Client: An arginine sits on a strand of this site, among many hydrophobic residues. The target is a tripartite tricarboxylate transporter substrate binding protein from unclassified Candidatus Rokubacteria.

Target sequence: MQELLQAAKATPGKIRVAATGYGTVDDVTVRFFEKKGIKLTTVPYPKPGERYASTLGGHSEVLYEQAGDVLQYLKAGQLRPVIIFADKRHPAFPDVPASVELGYDIQLPQFRSIVARKGVPADRVKILADAIRKGMETPAYRKFAEEWYFRPDSYMGPEQFGPWVREQVGILDRYVKEFGLKR

Starting 93-residue minibinder: MSKEMKKKIKEFMDEVIEIIKEKFDEEVTDDIKDLINDGGIYAIDDIAEDLGGENVELVFEDGDLIIKYTKEIDGEKLQLQYTVDALFSQNFN

Computed backbone of the complex, before any changes:
Amino acid sequence: MQELLQAAKATPGKIRVAATGYGTVDDVTVRFFEKKGIKLTTVPYPKPGERYASTLGGHSEVLYEQAGDVLQYLKAGQLRPVIIFADKRHPAFPDVPASVELGYDIQLPQFRSIVARKGVPADRVKILADAIRKGMETPAYRKFAEEWYFRPDSYMGPEQFGPWVREQVGILDRYVKEFGLKR
Amino acid sequence: MSKEMKKKIKEFMDEVIEIIKEKFDEEVTDDIKDLINDGGIYAIDDIAEDLGGENVELVFEDGDLIIKYTKEIDGEKLQLQYTVDALFSQNFN
């Protein structure tokens, strides 16, 4: 991470960050560093294959991504993790600093989720939610979660996810407005 | 999402259905399968594909969780939305 910060300060705006798009959590994170005097350039690649190829091929210097989606490139040593945007290090990457640890108060967590349209009967929602919770206790799910670098203890059921996702949406919306990001 | 990740999520949801079958009758189980396949239960990552839309975003308005998206109907781009309840999340940072 220190080498990246030094290079970005020496060559402002020359370090290209491959991201999913403008106004995404990726781009908000780039703009956060710009406000700290570290000017990077967002380059959007909506398609994952093109995004990964851009960094592997030297068309971008940095890739913003989840570890599980690029695990083959991490294992092959083709990509090197430099920071995890979180309050704590990931147990699978003990040598990679967390953003909050470095004094960068930005996380913008990525998550996968299941939602139900209003009007689905509450008893059906409860049956499904309880079965999901039980399914997550299986060894097969725990192995899957570990292999794909899900954070330990990051599960949220129906009672926790609603308030939490409201907070995350609100945080992202405030950054988008503060930084004047488009879409 | 990678093809391998989609396969793993499907395998997990198949296991969830088997858990439901152990406790509930065929009518309840089939109803939940229909809701997952066609009728109001969505993985947020797949919702653009499932709704035939694009530019999916998640917002809170007046205390409601809303999925907003754009869909082209008869050459016009329409902004559409659903109000949803949150069931489950897993953090990947």

Consultant: That arginine is R112. Every structure and binding outcome here is a computed prediction, not a measurement. Mutated positions belong to the binder, and the partners I name belong to the target.

Client: How do K8L, I20V and F24L change affinity?

Consultant: They probably lower it sharply, so the starting design remains the template. In the first helix, V20 keeps I127 but loses L128 and A131, suggesting it underfills that hydrophobic patch. L8 adds W148, and L24 still meets I127.

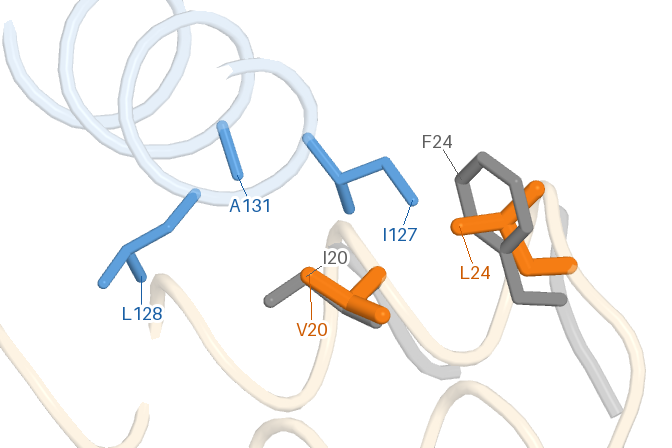
I20V and F24L near target I127, L128 and A131, with old side chains gray, new ones orange and target residues blue. Throughout, dashed lines are the polar contacts of just the one model drawn; the text counts only contacts that most of the models share.

Client: What do V28I, Q90L and N91D do to the strength of the complex?

Consultant: They are predicted to strengthen it, and all enter the template. On the fourth strand, D91 gains a salt bridge and backbone pairing with R112, a plausible cause, though not isolated. L90 gives up glutamine's hydrogen bonds to Y141 and S154, while I28 stays against R124.

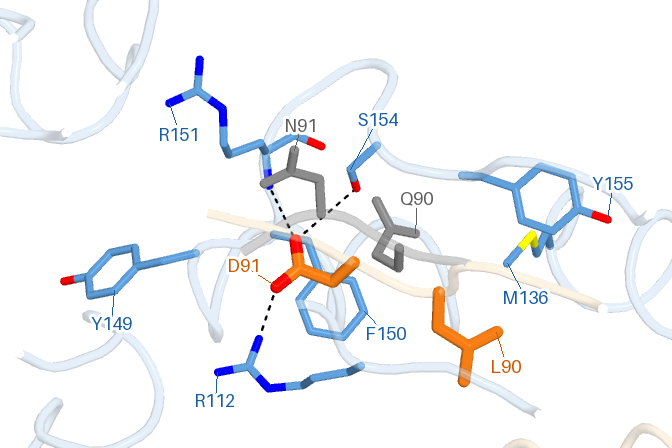
N91D and Q90L near target R112, F150, R151 and S154.

Client: Does the I44L, E57D, F60W, F88M variant improve on that template?

Consultant: No, it is predicted to be roughly equal and is not kept. M88 retains backbone pairing with I114 and much of phenylalanine's hydrophobic packing. D57 preserves the R183 salt bridge and W60 stays on R166. L44 gains F111, S113 and V115 without net benefit.

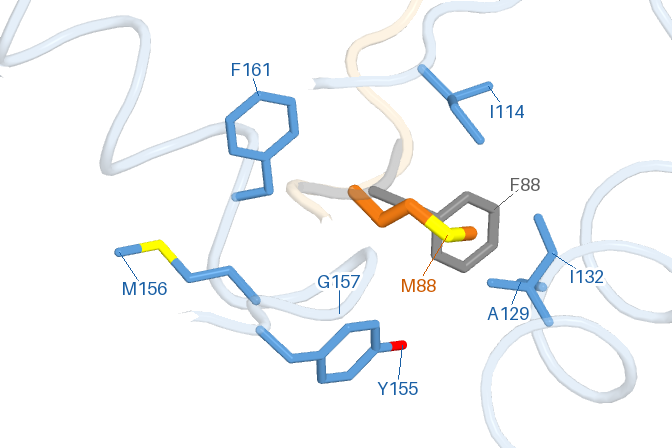
F88M near target I114, A129, I132 and Y155.

Client: Are L58A, L87I and F88D expected to increase affinity?

Consultant: No, a decrease is expected, so the template stands. D88 loses the pocket around I114, I132 and Y155, where burying a charge is probably costly. I87 loses its backbone bond to I114, and A58 no longer reaches V169.

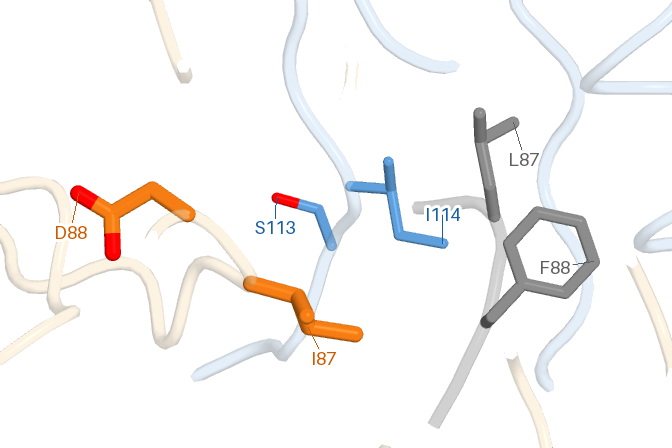
F88D and L87I near target S113 and I114, with the old binder overlaid on the new pose.

Client: What is the expected affinity change for M13S, D31A, L65Y and D91Y?

Consultant: A large decrease, so they are dropped. The binder cannot be placed reliably, leaving its new contacts unknown. Removing the D31 and D91 salt bridges to R124 and R112 could contribute, as could losing M13's packing against I114 and I132.

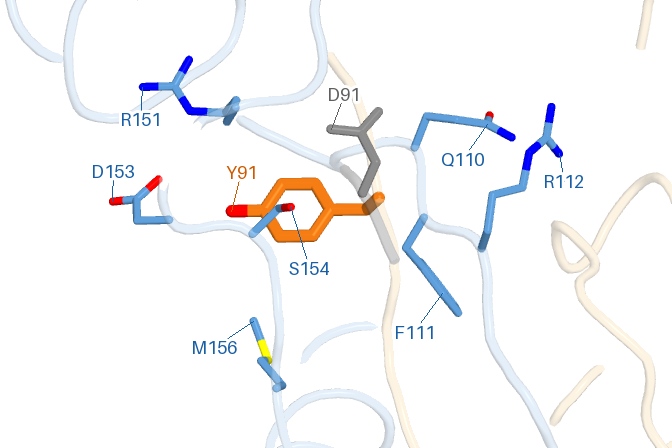
D91Y near target R112, R151 and S154.

Client: How do F12L, I44V, L87W and D91M change affinity?

Consultant: They probably lower it, and none is kept. L12 loses I132, and neutral M91 cannot form the R112 salt bridge. Bulky W87 trades A116 and V125 for V115, F161 and V165, losing its I114 pairing. V44's new backbone bond to S113 apparently cannot compensate.

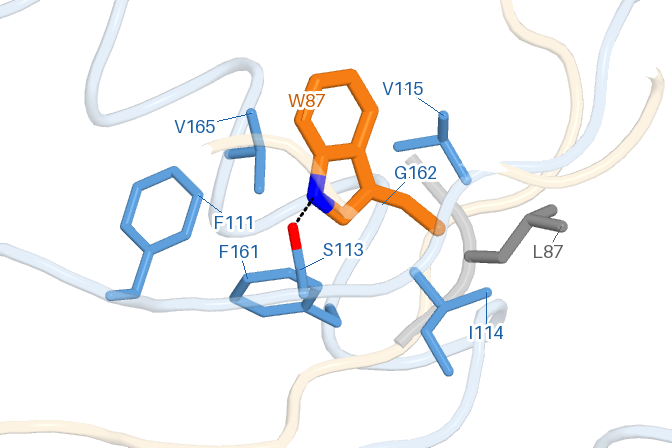
L87W near target S113, V115, F161 and V165.

Client: What do F12Y, D31S and G63Y do to the complex?

Consultant: They are predicted to weaken it greatly, so the template holds. Y12 hydrogen-bonds to the I132 backbone but loses packing with I132 and M136; a hydroxyl may suit this nonpolar patch poorly. S31 replaces the R124 salt bridge with a hydrogen bond, and loop residue Y63 rests against R166.

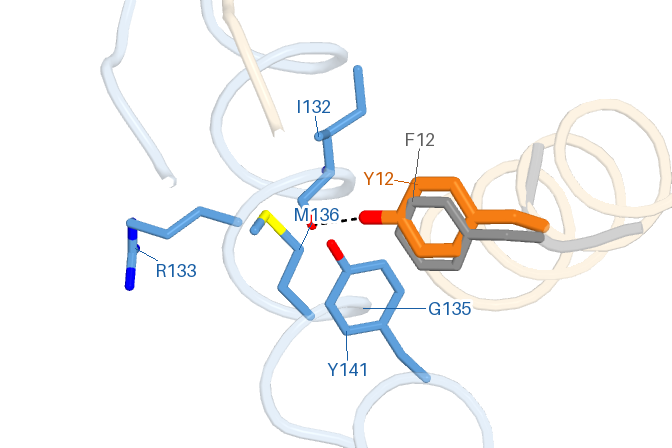
F12Y near target I132, G135, M136 and Y141.

Client: Is the D85E, F88Y, D91S, F92R variant an improvement?

Consultant: No, it is a predicted setback and is dropped. S91 loses the R112 salt bridge, and the more polar Y88 loses packing with I114 and L128. That may outweigh R92's new salt bridge to D153. E85 keeps aspartate's contacts.

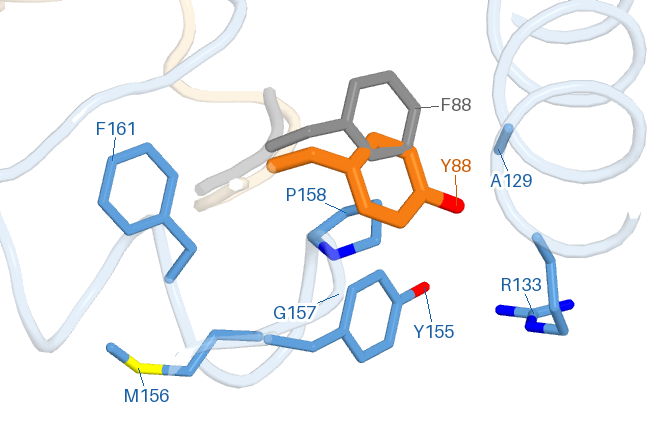
F88Y near target A129, Y155 and P158.

Client: Are M5I, A43L and F92A expected to increase affinity?

Consultant: No, little change is expected, and the template stays. I5 loses F144, while L43 only grazes S113 and I114. A92 sheds F111 and M156 but keeps W164, suggesting the ring is dispensable here.

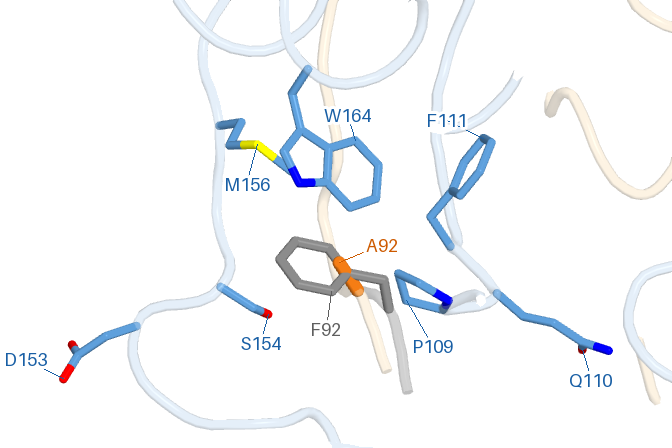
F92A near target F111, S154, M156 and W164.

Client: What affinity change is expected for I28V, Y42P and A86L?

Consultant: A decrease, so this step is discarded. On the first strand, P42 loses backbone pairing with S113, plausibly because proline lacks an amide hydrogen. V28 still touches R124, and L86 adds G162.

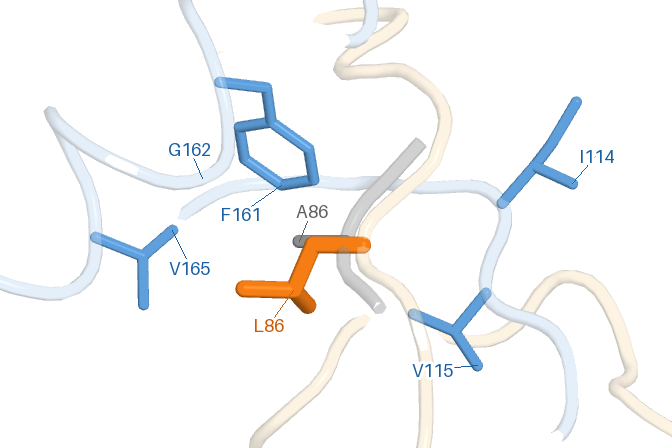
A86L near target F161, G162 and V165.

Client: How do I28M, D85S and L87I change affinity?

Consultant: They probably lower it, leaving the template unchanged. I87 again loses the I114 backbone bond, along with A116 and V125, so branching near the backbone may fit poorly. S85 loses K118, while M28 adds I127.

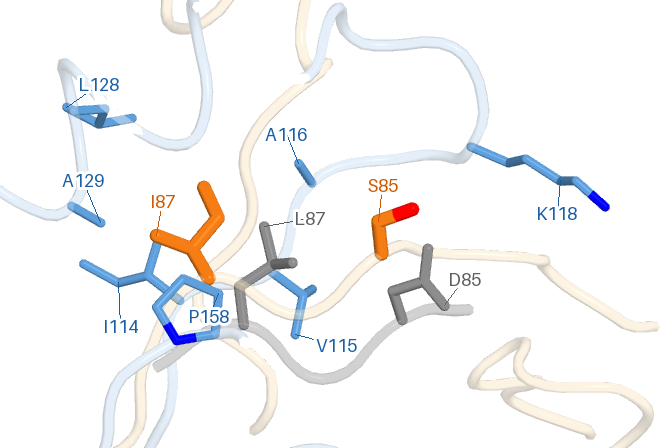
L87I and D85S near target I114, V115, A116 and K118.

Client: What do Y42F, E57F, A86P and S89K do to the complex?

Consultant: They are predicted to strengthen it, and all join the template. K89 adds F111 and W164, probably by laying its long carbon chain against their rings. F42 shifts its backbone pairing from S113 to V115 and lies against V115 and R117. P86 adds G162, and F57 touches R183 without the former salt bridge. No mutation can take sole credit.

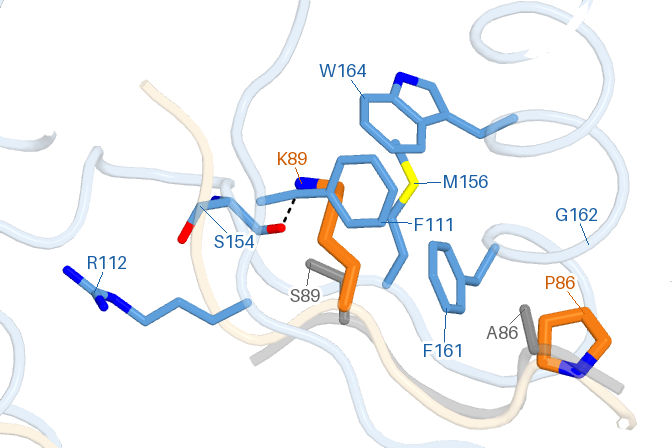
S89K and A86P near target F111, F161, G162 and W164.

Client: Does the F12M, F24L, D85M, P86A variant improve on this template?

Consultant: No, it is predicted to be far worse and is dropped. M12 keeps only Y141, losing I132, G135 and M136, which suggests the flat ring matters. A86 loses G162 and V165. L24 retains I127, and M85 adds K118 and V120.

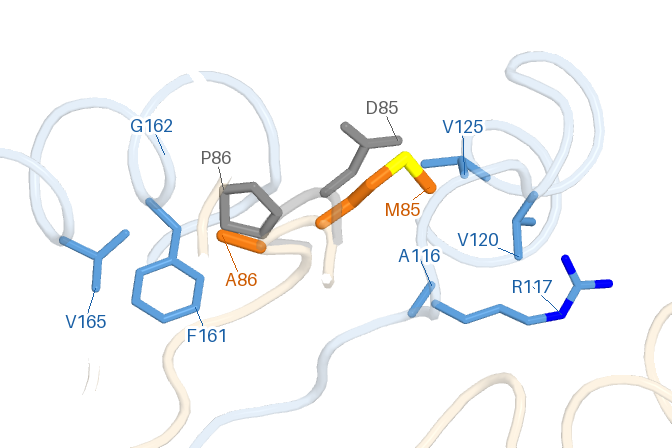
P86A and D85M near target A116, V120, F161 and V165.

Client: Are L35P, L58I, V84T and L90M expected to increase affinity?

Consultant: No, a large decrease is expected, so the template stands. P35 loses R124 and T84 loses A116, while I58 keeps V169 and M90 loses a hydrogen bond to S154. These modest changes hardly explain the drop, though proline may disrupt the second helix.

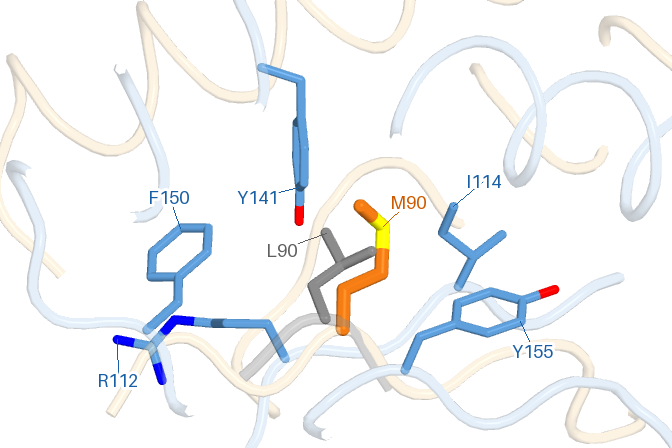
L90M near target R112, I114 and F150.

Client: What is the expected affinity change for F42H, P86L and K89S?

Consultant: A decrease, so none is kept. H42 holds its backbone bond but stops packing against V115 and R117, and S89 loses F111 and W164. L86 touches the same residues as proline, so lost packing at 42 and 89 is a plausible cause.

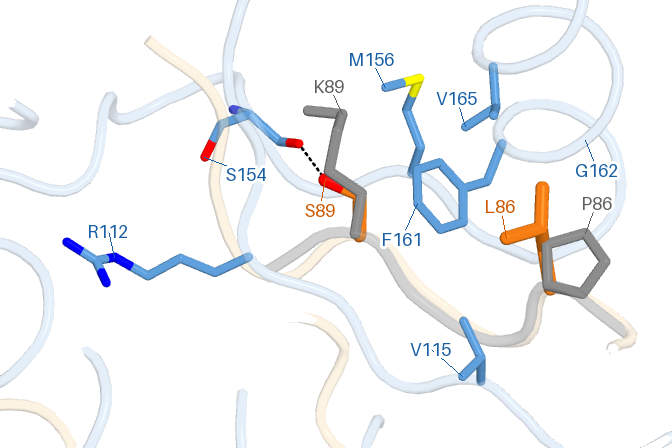
K89S and P86L near target M156, F161, G162 and V165.

Client: Which design is best overall?

Consultant: The template carrying V28I, Y42F, E57F, A86P, S89K, Q90L and N91D. It is predicted to bind better than the start, with a confidently modelled interface.

Final sequence: MSKEMKKKIKEFMDEVIEIIKEKFDEEITDDIKDLINDGGIFAIDDIAEDLGGENVFLVFEDGDLIIKYTKEIDGEKLQLQYTVDPLFKLDFN

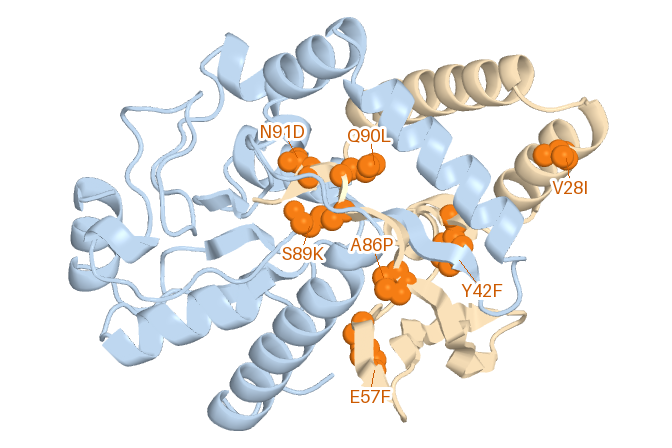
The final complex, with the target pale blue, the binder pale orange and side chains that differ from the start as orange spheres.

Client: What does this target want from a binder?

Consultant: The predictions favor a binder strand, positions 83 to 91, paired with the target backbone from R112 to K118. Along it, they favor proline at 86, leucine at 87, phenylalanine or methionine in the pocket at 88, lysine's long chain at 89, and aspartate at 91 facing R112. Elsewhere on the binder, they favor phenylalanine at 12 and 42, isoleucine at 20 against the target's hydrophobic helix, and an acid at 31 facing R124.

They disfavor polar groups at 12 or 88, isoleucine or tryptophan at 87, proline at 35 or 42, and removing either acid. Because every step combines mutations, each preference remains an inference.